# Reading an antibody interface on thiamine diphosphokinase

The surface covered by this antibody Fv is a patch of helices bordered by loops and strands, where charged and hydrophobic side chains lie close together. It belongs to thiamine diphosphokinase from Urinicoccus, and the sequence shown may be one domain of the protein.

Target: MKVAIVSGGQAPPKEFLQQYRDWYIIAADSGVHCLLEAGIDPQQVIGDLDSIDSQDLKILEDKGIKIKSFPKEKDETDTHLCLLEAIRLQAESIHILACFGRRFDQTLAHLALLEIAHDYKITCSLVDQENKVEFLSPGKYQVSKDGYQYLSLVPVTESITVSLYHMKYPLERENLYRKKSQGISNEILDQEGTIKLHKGKAYLIHSNDKKR

Starting Fv: VH: DVQLQESGPSLVKPSQTLSLTCSVTGDNIDVKHSSWIRKFPGNRLEYMGYVLYKGETFYNPSLKSRISITRDTSKNQYYLDLNSVTTEDTATYYCANPPDSYWGQGTLVTVSA VL: DIVLTQSPATLSVTPGNSVSLSCRASQSVGHLVHWYQQKSHESPRLLIKYADELASGIPSRFSGSGSGTDFTLSINSVETEDFGMYFCQQLDFEETTFGGGTKLEIK

Folding the sequences together gives this model.
Amino acid sequence: MKVAIVSGGQAPPKEFLQQYRDWYIIAADSGVHCLLEAGIDPQQVIGDLDSIDSQDLKILEDKGIKIKSFPKEKDETDTHLCLLEAIRLQAESIHILACFGRRFDQTLAHLALLEIAHDYKITCSLVDQENKVEFLSPGKYQVSKDGYQYLSLVPVTESITVSLYHMKYPLERENLYRKKSQGISNEILDQEGTIKLHKGKAYLIHSNDKKR
Amino acid sequence: DVQLQESGPSLVKPSQTLSLTCSVTGDNIDVKHSSWIRKFPGNRLEYMGYVLYKGETFYNPSLKSRISITRDTSKNQYYLDLNSVTTEDTATYYCANPPDSYWGQGTLVTVSA
Amino acid sequence: DIVLTQSPATLSVTPGNSVSLSCRASQSVGHLVHWYQQKSHESPRLLIKYADELASGIPSRFSGSGSGTDFTLSINSVETEDFGMYFCQQLDFEETTFGGGTKLEIK
Repeated sequence: MKVAIVSGGQAPPKEFLQQYRDWYIIAADSGVHCLLEAGIDPQQVIGDLDSIDSQDLKILEDKGIKIKSFPKEKDETDTHLCLLEAIRLQAESIHILACFGRRFDQTLAHLALLEIAHDYKITCSLVDQENKVEFLSPGKYQVSKDGYQYLSLVPVTESITVSLYHMKYPLERENLYRKKSQGISNEILDQEGTIKLHKGKAYLIHSNDKKR
Repeated sequence: DVQLQESGPSLVKPSQTLSLTCSVTGDNIDVKHSSWIRKFPGNRLEYMGYVLYKGETFYNPSLKSRISITRDTSKNQYYLDLNSVTTEDTATYYCANPPDSYWGQGTLVTVSA
Repeated sequence: DIVLTQSPATLSVTPGNSVSLSCRASQSVGHLVHWYQQKSHESPRLLIKYADELASGIPSRFSGSGSGTDFTLSINSVETEDFGMYFCQQLDFEETTFGGGTKLEIK
């Protein structure tokens, strides 16, 4: 099952949201607003109901959409609670949307959710119109452009050892260091590129420049 | 190759605690959901509860006051304790790792004086 | 509690014929229904995930359909190894529940 989690960060365009209309959709609190404006009904809404607009809450109730409320004193963020629900529902693939923007501390907290999903062997990505962020541990990966221009590896550990094939800047068993800003703005040359992560952990980031 | 195996007593007296062990081979419970399910005489299945990777538990409300699911990741085992049993707790007990379809063989536990 | 009512309780069929088993939920559970097979002296085996998705390694003669409150497991051209118990399970609510089962037996 594919699950989309819509967080309360910067709302993506309505057109972007339409690609998820057939996914199982879980909205974190106020993240439901952009879905309702796009004419997309989530399967559930999770979090503290105080942050949901009263008009949105009425629409949800009129449509019979499941709403799970939790005490304000939970340790987990609402997006984290949505991830736990997706895990309970046995998701194989998760996209977390509306997870960037405004508050950088929340964006950093969302990166940890990629690691949690990875521990459960679930493919998980933070996604918006310009970015797709994934977490890699040692292994071999086939990667496609997915509609993005650039591909970057950002070390999570002090360093990583990688080989990159079928890319503009190929590497053969090279060390990339977190503090040296290495591995940024590569490009896949054909339909797919290959990443061999030999040592360390990294974020894999597909990205675009903003269209003008 | 993932295998789950239940172990424990086959006979428990009323009012005692039923204690079962699930031993897992071929996978690491440190990163898996660990659940218990039971089948009563007459083929009724009941989901008892689970423990998540980080130790969070969910218990069936009908069992909430009597059930405990714990784990020992160093032994790759997880456990069921069901307190204050009655003859109505007679069932075949399965450990399972849903949704991945890995179920133990089941162990029949009879609660009888 | 979400009650899942399976019907019929017992279904007798001649091998080679096709059958449908019903599971009805007391409240909407969306598409969040799994189907299991259990043969005598065996553990349950997952057949269908999320109402209509065939589980890995399951023969294509099995299929599932439905949403909301009404769900169906279909077996095209029943084989002798298909006889046994069939259970549905809902996952929409944390208190996950099973149906009472349908026994598929040789006619």

Numbering is sequential along each chain. Binder residues carry VH or VL, and unprefixed residues belong to the target. All structures and outcomes here are computed, not measured.

At the start, VH meets the helical residues I87, D119 and Y120, while VL reaches M1, Y24, K66 and the stretch from R88 to E92. Each mutant is built on and compared with the reference, the best design so far.

## VL H34N + VL K49P + VL T96P

In simulations, this mutant is predicted to bind far less favorably than the reference and finds no reliable pose. In the reference, VL H34 in CDR-L1 hydrogen-bonds to Q90, framework VL K49 forms a salt bridge with E92, and VL T96 in CDR-L3 grazes R88. Proline cannot supply that bridge, and two new prolines may strain the backbone.

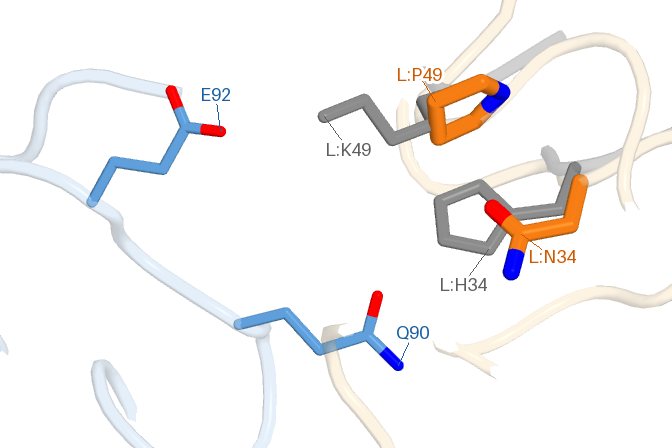
VL H34N + VL K49P near Q90 and E92, laid onto the earlier pose, with old side chains gray, new ones orange and target residues blue. Here and below, any dashes link polar atoms that lie close in one sampled model; some don't hold up in repeat predictions, and the text doesn't count them.

## VH Y50F + VL Y50S + VL T96S

Checked in silico, these changes look like a major downgrade, with no dependable pose. VL Y50, in CDR-L2, normally rests against M1 and hydrogen-bonds to the backbone of L89 and Q90. Serine is probably too short to do either. The other two positions only brush R88 in the reference.

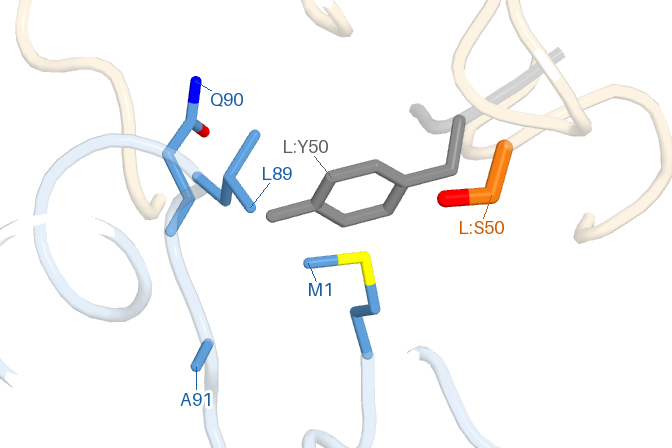
VL Y50S with M1, L89, Q90 and A91.

## VH E56W + VL D92G + VL E94Q

These changes are predicted to hurt binding badly. VH E56 (CDR-H2) and VL E94 (CDR-L3) sit near the like charges of E76 and E85, so neutralizing them might seem helpful. However, glycine also removes the salt bridge from VL D92 to K66. With the pose uncertain, the cause remains open.

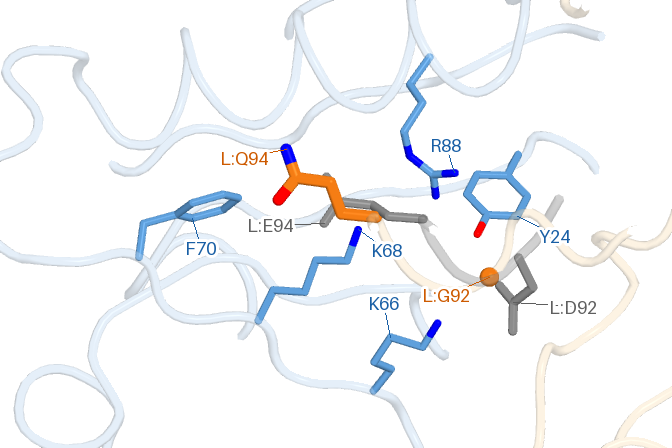
VL D92G + VL E94Q with Y24, K66, K68, F70 and R88.

## VH P99W + VL Y50L

Predicted affinity falls sharply, and no convincing complex forms. Both original residues contact Q90. Tryptophan may be too bulky to replace VH P99 in CDR-H3, and leucine has no hydroxyl to offer the target backbone.

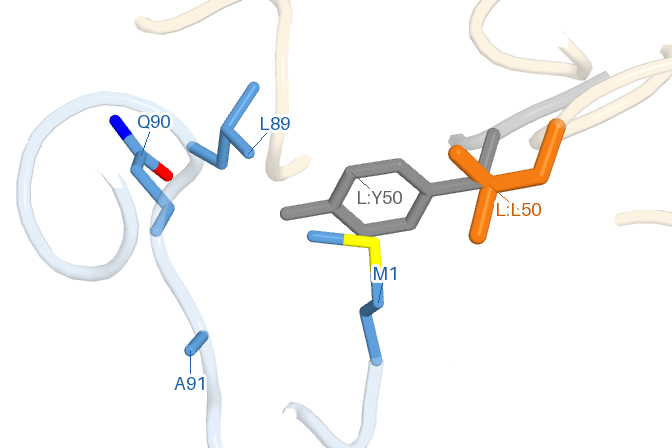
VL Y50L with M1, L89, Q90 and A91.

## VH Y53L + VH P99G + VL E94F

The modelled mutant binds much less favorably and cannot be placed reliably. The changes replace side chains that lie against D119 and Y120 (VH Y53, in CDR-H2), Q90 (VH P99) and R88 (VL E94). Exchanging rigid proline for flexible glycine may loosen CDR-H3, though its effect is not isolated.

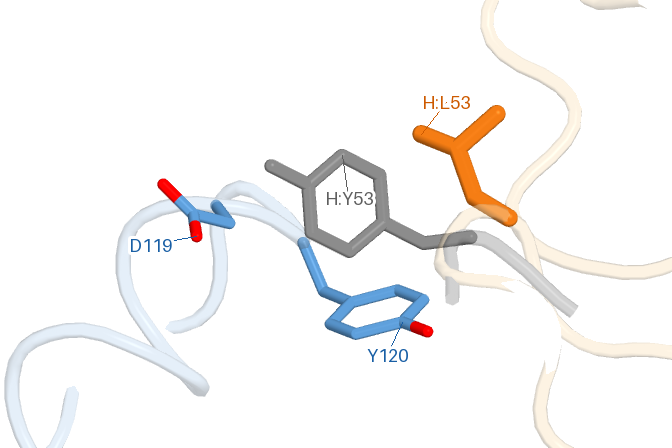
VH Y53L with D119 and Y120.

## VH H33F + VL Y50T + VL D92S

In silico, this looks like a steep downgrade, again without a trustworthy pose. VH H33, in CDR-H1, originally touches I87. Losing both the ring of VL Y50 and the charge of VL D92 plausibly weakens two VL attachment points at once.

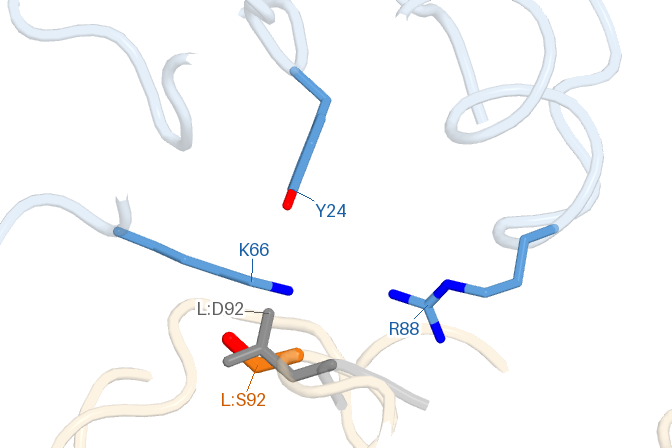
VL D92S with Y24, K66 and R88.

## VH D27T + VH P98Y + VL Y50F

The combination is expected to hurt binding severely, and its pose is unresolved. VH D27 has no lasting contact in the reference, and VH P98 only skims Q90. Phenylalanine keeps the ring of VL Y50 but lacks its hydroxyl. This suggests the hydrogen bonds matter, although losing the CDR-H3 proline could also be responsible.

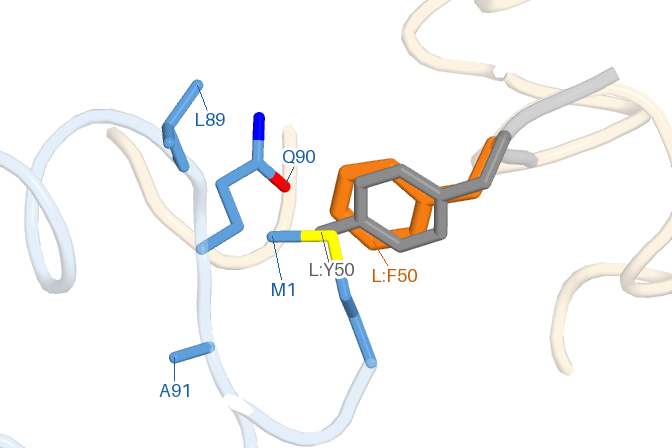
VL Y50F with M1, L89, Q90 and A91.

## VH H33F + VL L91F

Computed affinity increases, and this mutant becomes the reference. VL F91, in CDR-L3, keeps its backbone hydrogen bond to R88 and adds contact with L89, which VL L32 gives up. VH position 33 moves from I87 to Q90, while VH Y50 settles against R88 and VL F93 against K66.

An aromatic ring plausibly covers hydrophobic L89 well, but the two changes share the credit. VH H33F also appeared in a much poorer mutant, so a change must be judged with its companions.

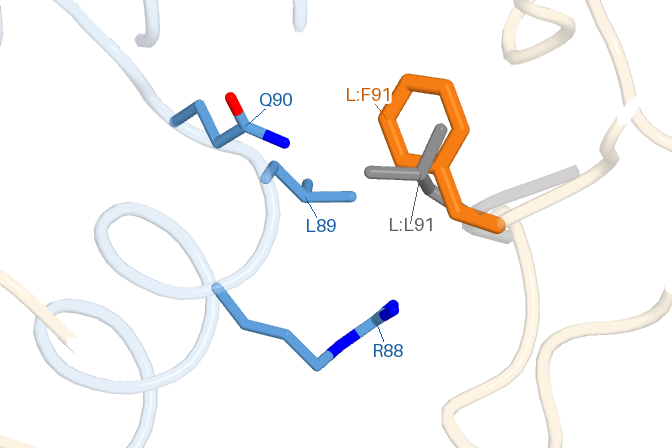
VL L91F with R88, L89 and Q90.

## VH Y50T + VH Y53H + VL D92P

This mutant is predicted to bind less favorably than the reference, and its pose shifts. VH T50 loses R88, and VH H53 moves from Y120 to K121. VL P92 touches R88 and L89 but loses the K66 salt bridge and its backbone hydrogen bonds. The bond from VL F91 to R88 also disappears, suggesting that proline disturbs how CDR-L3 presents its backbone.

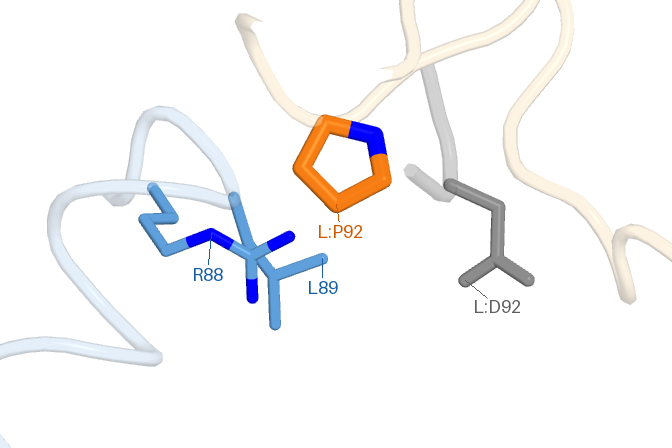
VL D92P with R88 and L89, the old binder laid onto the new pose.

## VH L52I + VH Y53L + VL F93D

Checked computationally, these changes look like a wash, so the reference stays. Both CDR-H2 positions remain against Y120, and VH L53 adds a backbone hydrogen bond to it. In CDR-L3, VL D93 gives up contact with K66 but retains the backbone bond to R88. Such main-chain bonds can survive very different side chains.

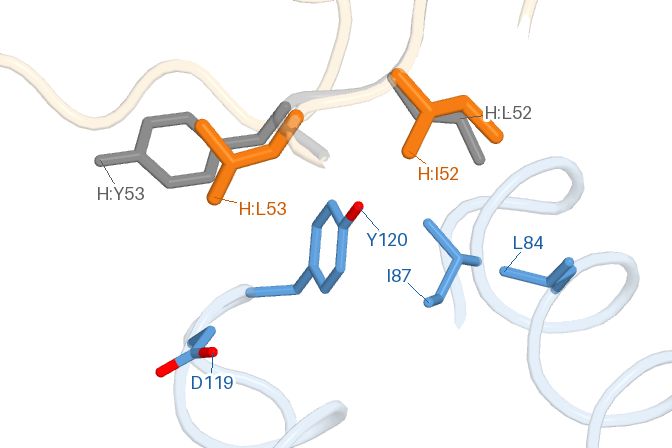
VH Y53L + VH L52I with L84, I87, D119 and Y120.

## VH K32D + VH E56Y + VL F93D

These changes are predicted to help binding, and all three enter the reference. VH Y56 keeps contact with L84 while removing the negative charge beside E76. In CDR-H1, VH position 32 trades contact with I122 for a backbone hydrogen bond to Y120. VL D93 again holds R88 through the backbone. Relief of repulsion is a plausible contributor, though no change is tested alone.

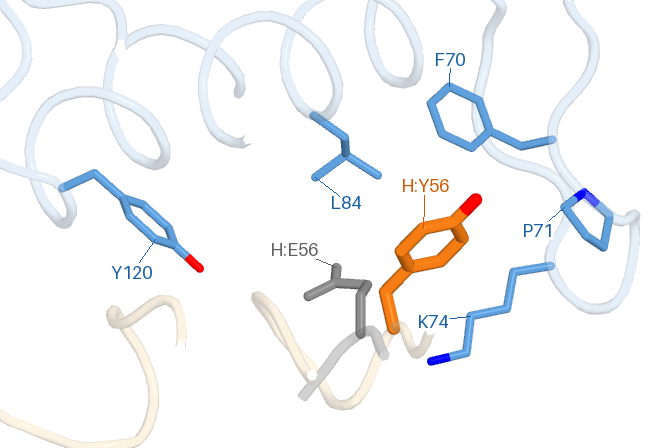
VH E56Y with F70, P71, K74, L84 and Y120.

## VH V31S + VL D92A + VL E94F

Modelled affinity decreases. VH S31, in CDR-H1, keeps contact with D119, hydrogen-bonds to its backbone and reaches Y120. VL A92 exchanges the K66 salt bridge and backbone bonds to K66 and R88 for a backbone bond to K68. VL F94 leaves R88 for K68 and F70. The new contacts apparently fail to repay those lost.

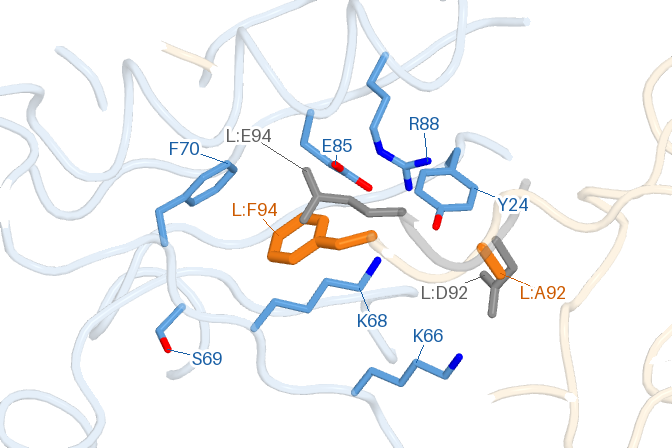
VL E94F + VL D92A with Y24, K66, K68, S69, F70, E85 and R88.

## VH L52I + VL D92A + VL E94F

In simulations, this mutant is predicted to bind about as favorably as the reference, which is retained. The VL changes match the previous mutant's, but here both keep R88: VL A92 bonds to it and K68 through the backbone, and VL F94 touches it while spreading from K68 to P71. VH I52 meets I87 and R88, and VH Y53 and VH Y56 gain hydrogen bonds to H80 and E76. The K66 salt bridge therefore seems replaceable when other contacts compensate.

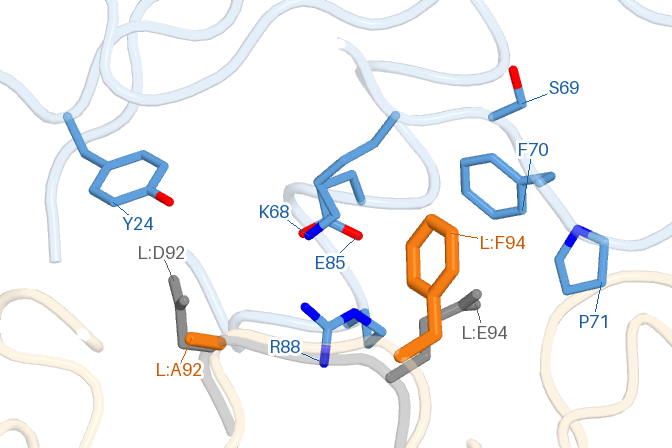
VL E94F + VL D92A with Y24, K68, S69, F70, P71, E85 and R88.

## VH L52I + VH F58E

In silico, this CDR-H2 pair looks like a downgrade. VH I52 only grazes L84 and Y120, much as leucine did, and VH position 58 has no persistent contact before or after. The contacts do not explain the loss. Since VH L52I appeared in two neutral mutants, suspicion falls on the glutamate.

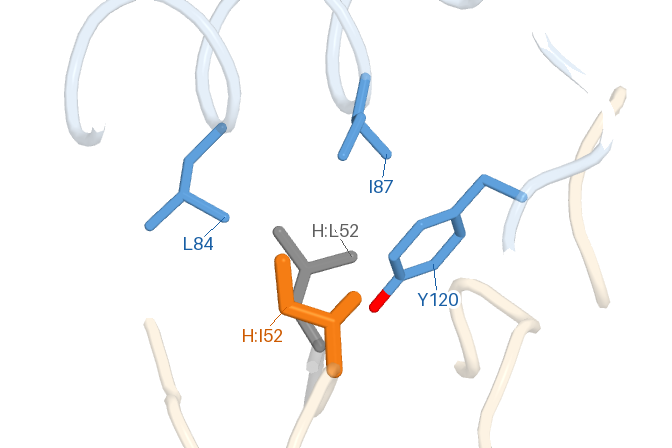
VH L52I with L84, I87 and Y120.

## VH Y50K + VH Y53I + VL F91T

These changes are predicted to hurt binding greatly, and the pose moves. VL T91 retains the backbone bond to R88 but no longer covers L89. VH I53 keeps Y120 while trading I116 for D119. VH K50 only brushes R88 and Q90, and VH F33 loses the contact it has made with R88. Removing three aromatic rings probably leaves the helices poorly covered, and lysine may be unwelcome beside arginine.

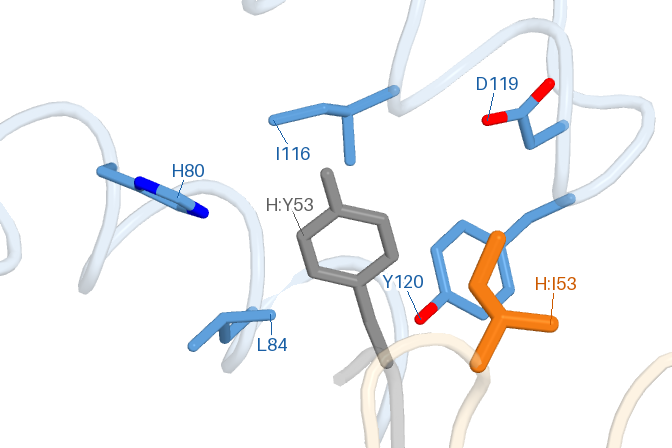
VH Y53I with H80, L84, I116, D119 and Y120.

## VH V31W + VH Y50A + VL H34L

Predicted affinity increases, and this mutant becomes the reference. VH W31 spans D119 and Y120, where valine reached only D119. VH A50 gives up R88, and VL L34 skims Q90 as histidine did. Elsewhere, VH Y53 hydrogen-bonds to H80, and VH Y56 both bonds to and lies against E76.

The broad indole may suit the helix surface, and alanine may give its neighbors room. Evidently VH Y50 is dispensable here, so its removal alone need not explain earlier losses.

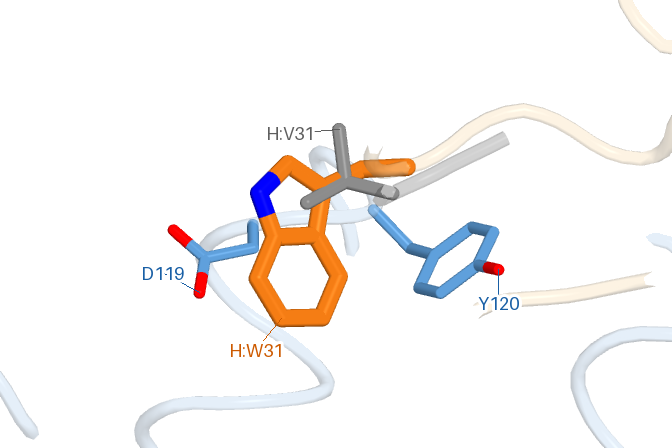
VH V31W with D119 and Y120.

## VH P98H + VL L32W + VL E94D

The modelled mutant binds far less favorably than the reference. Yet VL D94 gains salt bridges with K68 and R88, while remaining near E85, and VH L52 gains I87. VL W32, in CDR-L1, touches M1 and Y24 as leucine did, and VH H98 still only grazes Q90. These contacts do not account for the drop, though crowding or an altered CDR-H3 shape might.

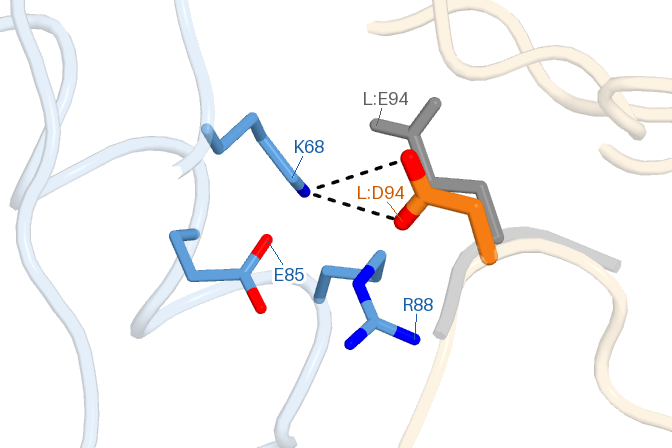
VL E94D with K68, E85 and R88.

## The resulting design

The best design overall carries VH V31W + VH K32D + VH H33F + VH Y50A + VH E56Y + VL H34L + VL L91F + VL F93D. It is predicted to bind far better than the start, with a confidently modelled interface.

Final Fv: VH: DVQLQESGPSLVKPSQTLSLTCSVTGDNIDWDFSSWIRKFPGNRLEYMGAVLYKGYTFYNPSLKSRISITRDTSKNQYYLDLNSVTTEDTATYYCANPPDSYWGQGTLVTVSA VL: DIVLTQSPATLSVTPGNSVSLSCRASQSVGHLVLWYQQKSHESPRLLIKYADELASGIPSRFSGSGSGTDFTLSINSVETEDFGMYFCQQFDDEETTFGGGTKLEIK

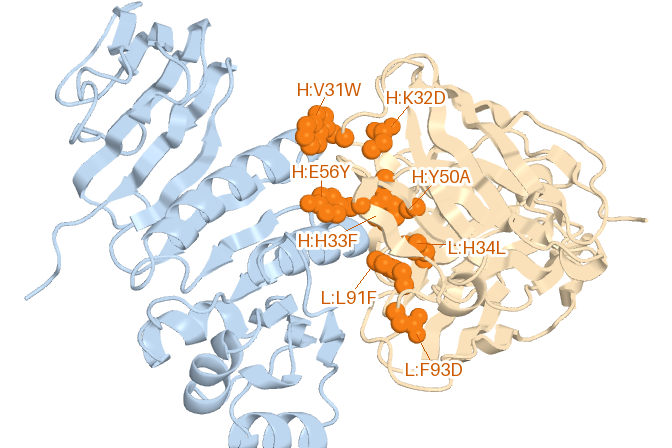
The whole final complex, with the target pale blue, the binder pale orange and side chains that differ from the start as orange spheres.

## What this target wants

The predictions favor aromatic side chains over the helices. VH W31 covers D119 and Y120, VH F33 meets R88, VH F58 meets L84 and R88, and VL F91 covers L89. Tyrosine suits places that offer both packing and hydrogen bonds: VH Y53 at H80, L84, I116 and Y120, VH Y56 at E76 and L84, and VL Y50 at M1 and the backbone of L89 and Q90.

R88 is the hub, held by backbone bonds from VL positions 91 to 93. Aspartate at VL 92 adds a salt bridge to K66, VL L32 lies against M1 and Y24, and VH position 50 can be small.

The predictions argue against replacing VL Y50 or the CDR-H3 prolines, putting proline into CDR-L3, or leaving an acid beside E76, although all this evidence comes from combined changes. VL E53 and VL E94 remain near the like charges of E92 and E85, but no mutant altering VL E94 improves predicted binding. Favor changes that extend coverage while preserving the hold on R88, and avoid judging a design by its new salt bridges alone.